The target is the plasmid stabilization system protein from Desulfovibrionaceae.

Target sequence: MQIRFSPESVEDLKCLYEFIAEHDMDAARATALNLKSAINRFADFPHIGHPLDDLVGVREFVFGRYVIRYMVKEGFVYVLRVWHGREDR

Starting nanobody, numbered sequentially along the chain: QVQLVESGGGVVQPGRSLRLSCAASGFTISNNFMGWYRQAPGKQRELVARIFSLLDVTNYADSVKGRFTISRDNSKNTMYLQMNSLKPEDTAVYYCAADVYSRSSGRKDYWGQGTQVTVSS

Structure prediction before any mutation:
């Protein structure tokens, strides 16, 4: 199953990358690559995220401090948003 | 100095193909967000395709999906737009653009001068 990214999710990835790169370019690269690797799992496990009650057909997957919102469409997974959650210590 | 130079535009018949190139200098495209935009006479500039080269993540306007393909060659520091099945509606000036981030100057948007694509019978 292919994975596609909404315009909003691409902007989310850009903002995330730039925020980290401002302090640590190597960390920004590593974080972006790890996040993409987690998203790539949706191709094999499209229902791994939990469904949202108020957004029919929409799921969210938590990966570390990140929340990935996506839909399962016919023939592909559509990544809608990628957010950084608050750190919970 | 950051510079973006487009090439590959021209006049073609409907149904034909063109490949646009955007040669970048002054930064490495492997870590940047880049894209192709176009502006037809009397229209607003619109996004055609974007790429985040590090992740190979791409995004296309609905009007070009399935016909156009954005790509890059990091060793040549060059981004491409393969335009297949061209239609008269694709007639526009095509611009490449890059969002370049540096610690010293922050984020800056850079644009090429544009290349004309004309699809006419």
């Amino acid at each position: 199953m292919q994975i596609r990214f909404s315009p909003e999710s691409v902007e989310d990835l850009k903002c995330l990358y730039e925020f980290i790169a401002e302090h640590d370019m190597d960390a920004a690269r590593a974080t972006a690559l790890n996040l993409k690797s987690a998203i790539n799992r949706f191709a094999d496990f499209p229902h791994i995220g939990h469904p949202l009650d108020d957004l029919v057909g929409v799921r969210e997957f938590v990966f570390g401090r990140y929340v990935i919102r996506y839909m399962v469409k016919e023939g592909f997974v559509y990544v809608l948003r990628v957010w950084h959650g608050r750190e919970d210590r | 100095q950051v510079q973006l130079v487009e090439s590959g535009g021209g006049v073609v018949q409907p149904g034909r193909s063109l490949r646009l190139s955007c040669a970048a200098s002054g930064f490495t495209i492997s870590n940047n967000f880049m894209g192709w935009y176009r502006q037809a006479p009397g229209k607003q500039r619109e996004l055609v395709a974007r790429i985040f080269s590090l992740l190979d993540v791409t995004n296309y306007a609905d009007s070009v999906k399935g016909r156009f393909t954005i790509s890059r060659d990091n060793s040549k520091n060059t981004m491409y737009l393969q335009m297949n099945s061209l239609k008269p509606e694709d007639t526009a000036v095509y611009y490449c653009a890059a969002d370049v981030y540096s610690r010293s100057s922050g984020r800056k948007d850079y644009w090429g001068q544009g290349t004309q694509v004309t699809v006419s019978s």

Every effect described here rests on how a structure prediction model rates the interface, so structures and outcomes alike are computed rather than measured.

## Variant 1: N31→D

Q: Binder N31, in CDR1, hydrogen-bonds to target R29. What does N31→D do?

A: The change is predicted to be helpful, and this variant becomes the working design. D31 forms a salt bridge with target R29 and a backbone hydrogen bond with target Y17. Aspartate probably suits the arginine because it adds negative charge while keeping asparagine's shape.

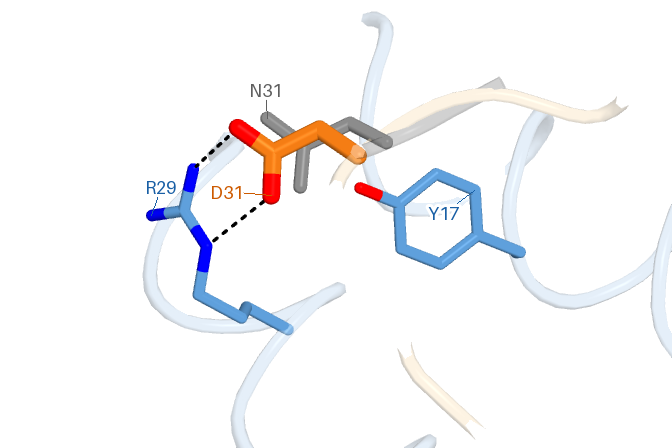
N31→D beside target Y17 and R29, with the old side chain gray, the new one orange and target residues blue. In every panel, a dashed line is a polar contact in that particular model; some don't hold up in repeat predictions, and the text doesn't count them.

## Variant 2: D31→M + V57→L

Q: Binder D31 engages target Y17 and R29, while V57, in CDR2, rests against target F5, L13 and K36. How does D31→M + V57→L fare?

A: It is a predicted loss and is dropped. The model cannot place the binder reliably. Removing the charge may matter, but the two changes cannot be judged separately.

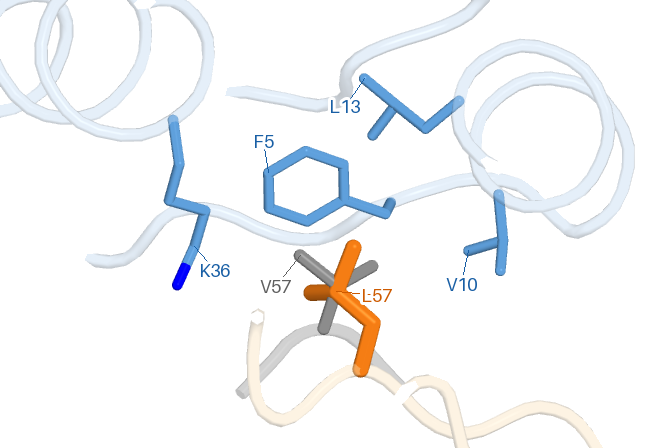
V57→L with target F5, V10, L13 and K36.

## Variant 3: D99→K

Q: Binder D99, in CDR3, packs against and salt-bridges target K14, but lies near the negative target E18. What follows from reversing its charge with D99→K?

A: A large loss is predicted, so D99 stays. No dependable binding arrangement emerges. Repulsion from target K14 plausibly outweighs any attraction to E18.

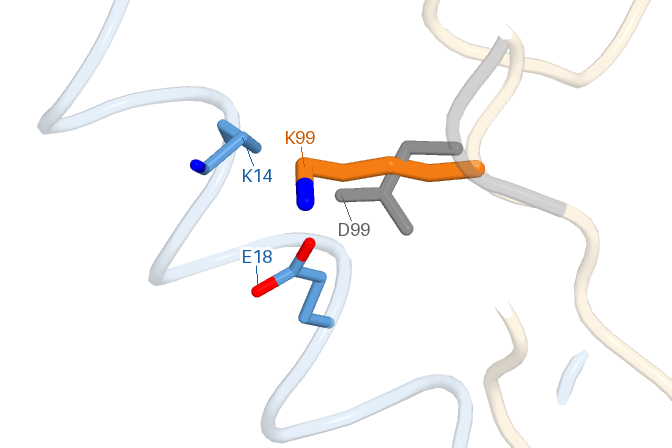
D99→K near target K14 and E18.

## Variant 4: L55→F

Q: Binder L55, in CDR2, sits against target A32, L33 and K36, with a backbone hydrogen bond to that lysine. What is the effect of L55→F?

A: It is predicted to be very harmful and is discarded. The binder's placement becomes uncertain, perhaps because a rigid ring is too bulky against this target helix.

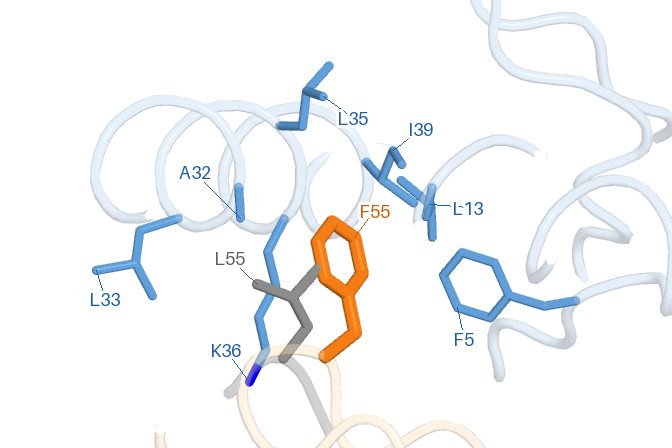
L55→F among target residues including A32, L33 and K36.

## Variant 5: F33→L + R103→P

Q: Binder F33, in CDR1, touches target V10 and K14, while R103, in CDR3, has no consistent partner. What comes of F33→L + R103→P?

A: The pair gives a predicted gain, and both changes join the working design. Binder L33 touches only target K14, and P103 has no lasting contact. Binder F52 and L55 now reach target L13, and binder Y101 replaces R107 in packing against target E18. The smaller leucine may let its neighbors settle closer, though proline could also help by stiffening CDR3.

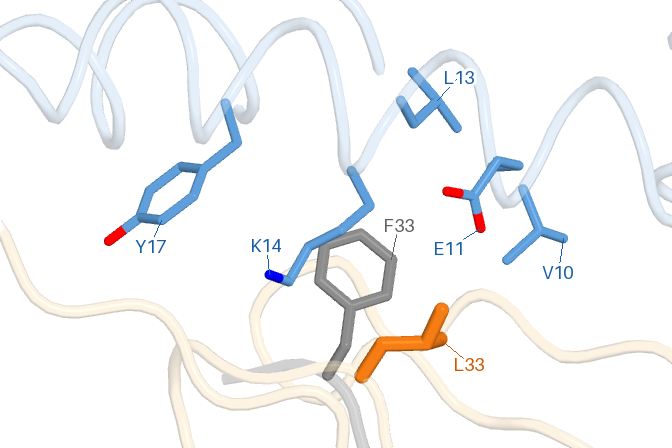
F33→L with target V10, E11, L13, K14 and Y17.

## Variant 6: D31→L

Q: Binder D31 now packs against and hydrogen-bonds to target Y17, besides pairing with target R29. What happens with D31→L?

A: The predicted loss is large, and aspartate stays. L31 only grazes target Y17, M25 and R29. Binder L54 also leaves target L33, and binder Y101 leaves target E18. Leucine is similar in size to aspartate, so the missing polar interactions are the likely cause.

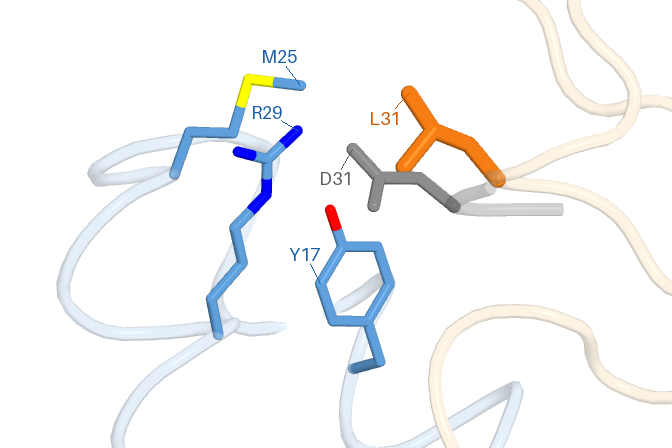
D31→L beside target Y17, M25 and R29.

## Variant 7: D109→Y

Q: Binder D109, in CDR3, makes no regular contact with the target. Does D109→Y matter?

A: It is predicted to be harmless but offers no clear gain and is not kept. Tyrosine finds no partner either, presumably because this position lies outside the interface.

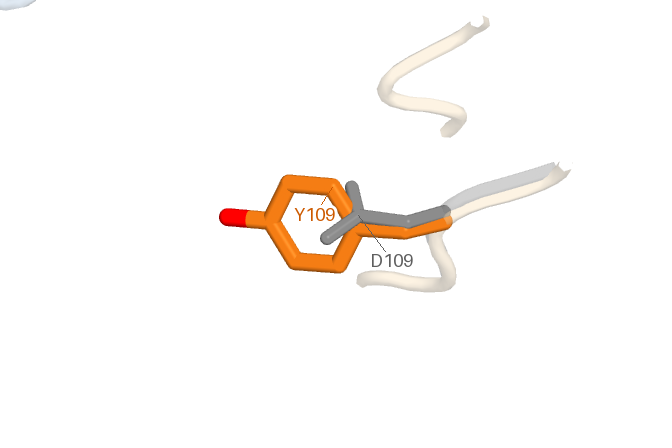
D109→Y, with no target residue close enough to draw.

## Variant 8: L54→Y + R107→Y

Q: Binder L54, in CDR2, lies against target Y17, R29 and L33. Binder R107, in CDR3, salt-bridges target E11 and E18. How does L54→Y + R107→Y compare?

A: The combination is predicted to be very harmful, and neither change is kept. The model settles on no trustworthy complex. Crowding at position 54, lost charge pairing at 107, or both could be responsible.

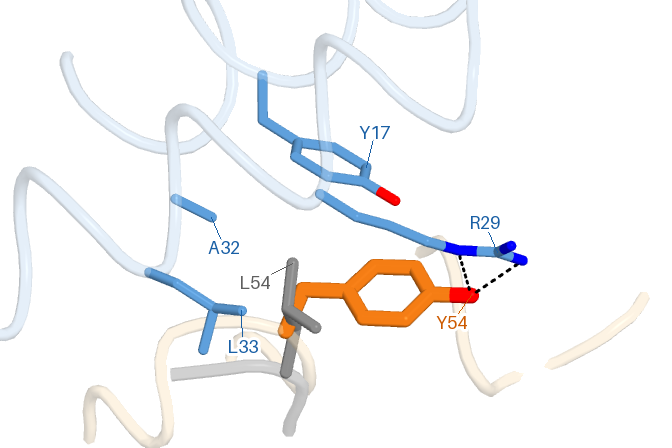
L54→Y with target Y17, R29, A32 and L33.

## Variant 9: L33→Y

Q: Binder L33 leans on target K14. What does L33→Y bring?

A: It brings a large predicted loss, so leucine remains. The new contacts cannot be determined with confidence. A ring tipped with a hydroxyl may be too long or too polar for this spot.

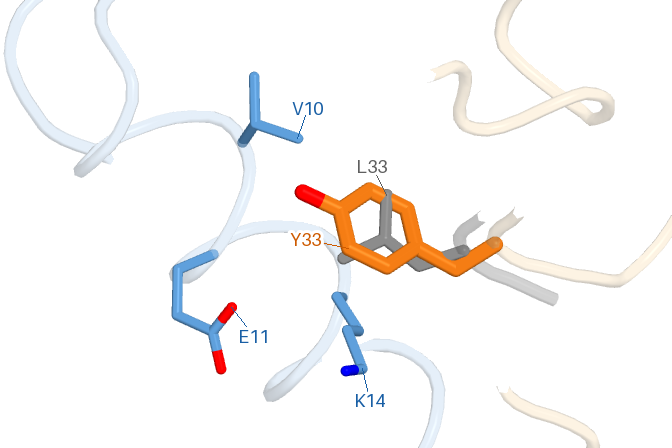
Binder L33→Y near target V10, E11 and K14.

## Variant 10: L33→K

Q: With binder L33 still against target K14, what is the result of L33→K?

A: This too is predicted to be very harmful and is rejected. The modelled binding position is unreliable. Placing a positive charge beside target K14 is probably unfavorable, despite the glutamates nearby.

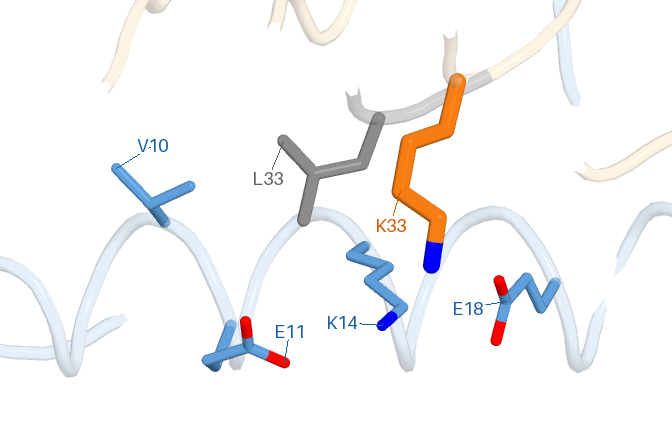
Binder L33→K near target V10, E11, K14 and E18.

## Variant 11: N32→S

Q: Binder N32, in CDR1, has no persistent target contact. How does N32→S turn out?

A: A gain is predicted, and S32 enters the working design. Serine merely brushes target K14, so the contacts do not explain the improvement.

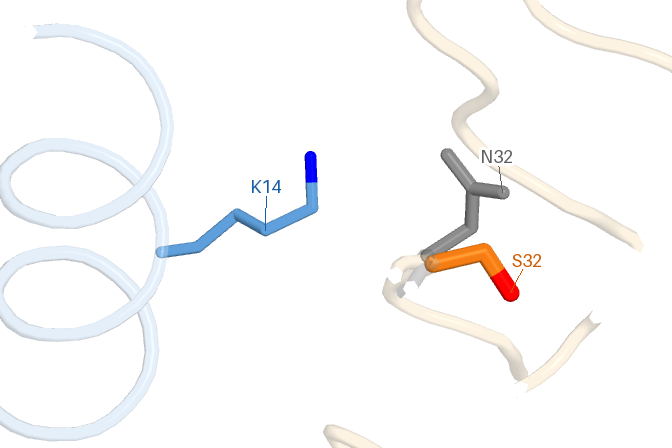
N32→S beside target K14.

## Variant 12: N59→F

Q: Binder N59, in CDR2, hydrogen-bonds to the backbone of target F5 and touches target P7. What does N59→F do?

A: It is predicted to be harmful, and N59 stays. F59 lies against target S6 and P7 without the hydrogen bond. Binder V57 gains contact with target V10, and binder D99 a backbone hydrogen bond with target K14. However, binder R50 loses its hydrogen bond to the target P7 backbone, binder L54 leaves target L33, and binder K65 approaches the similarly charged target R4. The added packing seemingly cannot replace the lost hydrogen bonding.

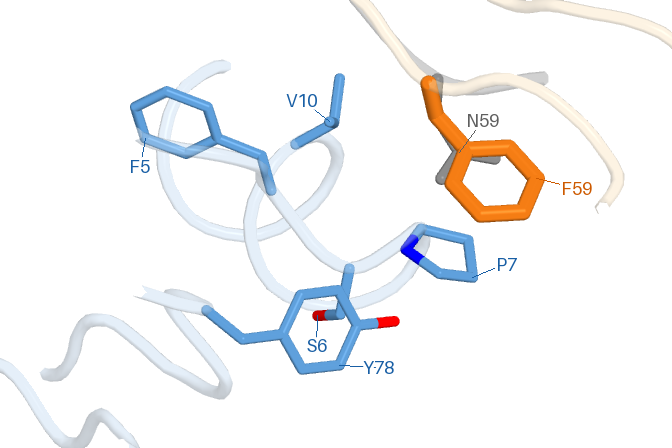
N59→F with target F5, S6, P7, V10 and Y78.

## Variant 13: D31→N + L33→F

Q: Binder D31 holds target Y17 and R29, and binder L33 meets target K14. What if D31→N + L33→F restores the starting residues?

A: The result is a large predicted loss, and the working design stands. N31 keeps a backbone hydrogen bond with target Y17 and touches target R29 without a salt bridge. F33 contacts target V10, K14 and Y17, and binder R107 packs against target E18. Meanwhile, binder F52 loses target L13 and K14, and binder R50 its bond to target P7. Both the missing charge and crowding of F52 may contribute.

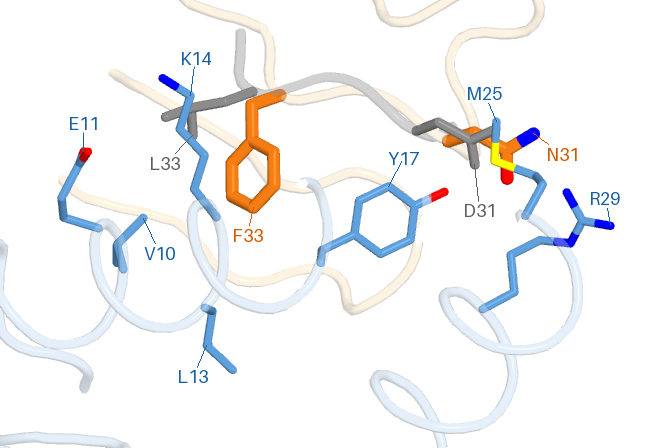
D31→N + L33→F among target residues including V10, K14, Y17 and R29.

## Variant 14: T28→S

Q: Binder T28, in CDR1, lacks a stable target partner. What follows from T28→S?

A: The change is predicted to be harmless, with no clear benefit, so T28 remains. Serine is equally unengaged, suggesting that threonine's methyl group matters little here.

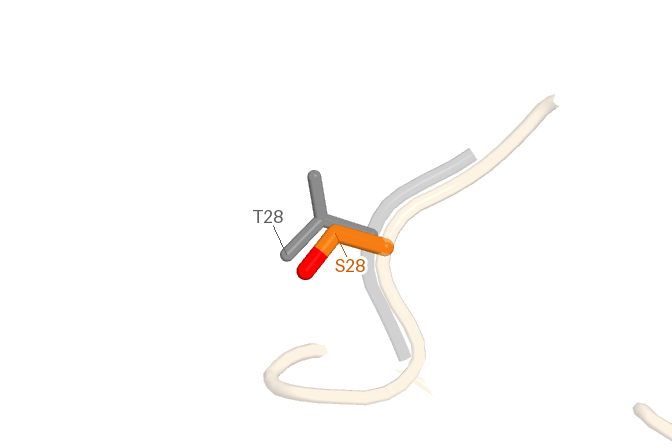
T28→S, with no target residue within drawing range.

## Variant 15: D31→Q

Q: Binder D31 hydrogen-bonds to target Y17 and salt-bridges target R29. How does D31→Q fare?

A: It is predicted to be very harmful and is set aside. Q31 retains only packing against target Y17, and binder L54 loses target L33. Polarity alone appears insufficient: the asparagine, leucine and glutamine results all point toward a need for negative charge.

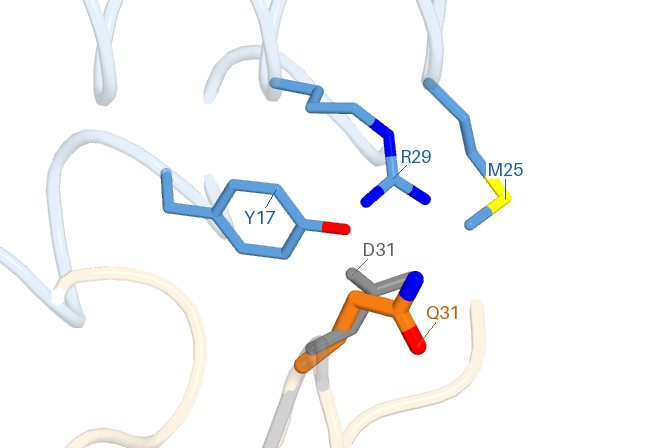
D31→Q beside target Y17, M25 and R29.

## Variant 16: F52→I

Q: Binder F52, in CDR2, spans target L13, K14 and Y17. What is the effect of F52→I?

A: A large loss is predicted, and F52 is retained. No convincing complex is found. The smaller, branched isoleucine probably cannot cover the helix surface as the flat ring does.

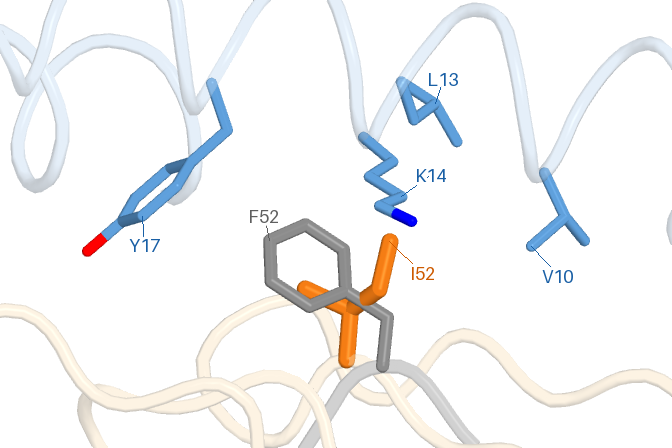
F52→I with target V10, L13, K14 and Y17.

## Variant 17: F52→Y + V57→L

Q: Binder F52 covers target L13, K14 and Y17, and binder V57 touches target F5, L13 and K36. What comes of F52→Y + V57→L?

A: The pair is predicted to be harmful and is not adopted. Y52 contacts target V10 and K14, and L57 contacts target F5, V10 and K36. Neither reaches target L13, and binder R50 loses its salt bridge to target E11. Extra bulk may shift the binder, but neither change is tested alone.

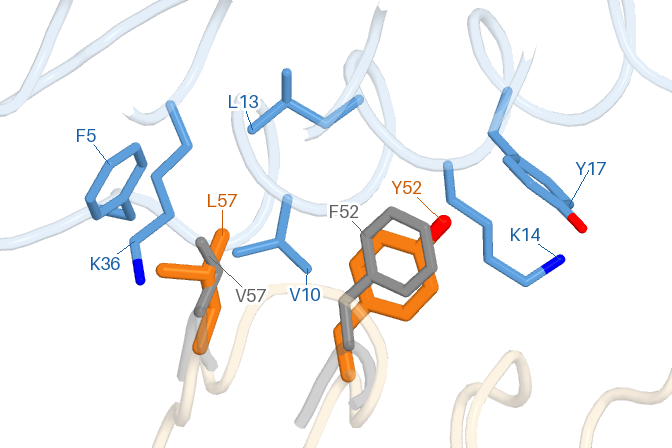
F52→Y + V57→L with target F5, V10, L13, K14, Y17 and K36.

## The resulting design

The best design overall carries N31→D + N32→S + F33→L + R103→P. It shows a large predicted gain over the start, with moderate confidence in its modelled interface.

Final sequence: QVQLVESGGGVVQPGRSLRLSCAASGFTISDSLMGWYRQAPGKQRELVARIFSLLDVTNYADSVKGRFTISRDNSKNTMYLQMNSLKPEDTAVYYCAADVYSPSSGRKDYWGQGTQVTVSS

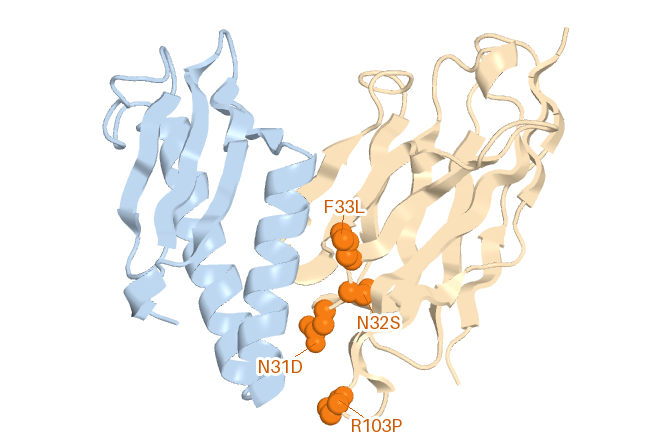
The final complex, with the target pale blue, the binder pale orange and the changed side chains as orange spheres.

The predictions favor a closely fitted hydrophobic patch in CDR2. Binder F52 supplies a flat ring against target L13, K14 and Y17, while the aliphatic binder residues L54, L55 and V57 extend coverage to target F5 and the helix from R29 to K36. Around this patch, they favor an aspartate at binder position 31 for target R29 and Y17, and binder N59 for the target F5 backbone. Binder R50 and R107 offer positive charge to target E11 and E18, though neither is changed alone. Serine is preferred at binder position 32, and leucine at 33.

The predictions disfavor neutral residues at binder position 31, lysine at 33 or 99 near target K14, tyrosine at 33, isoleucine at 52, and phenylalanine at 55 or 59.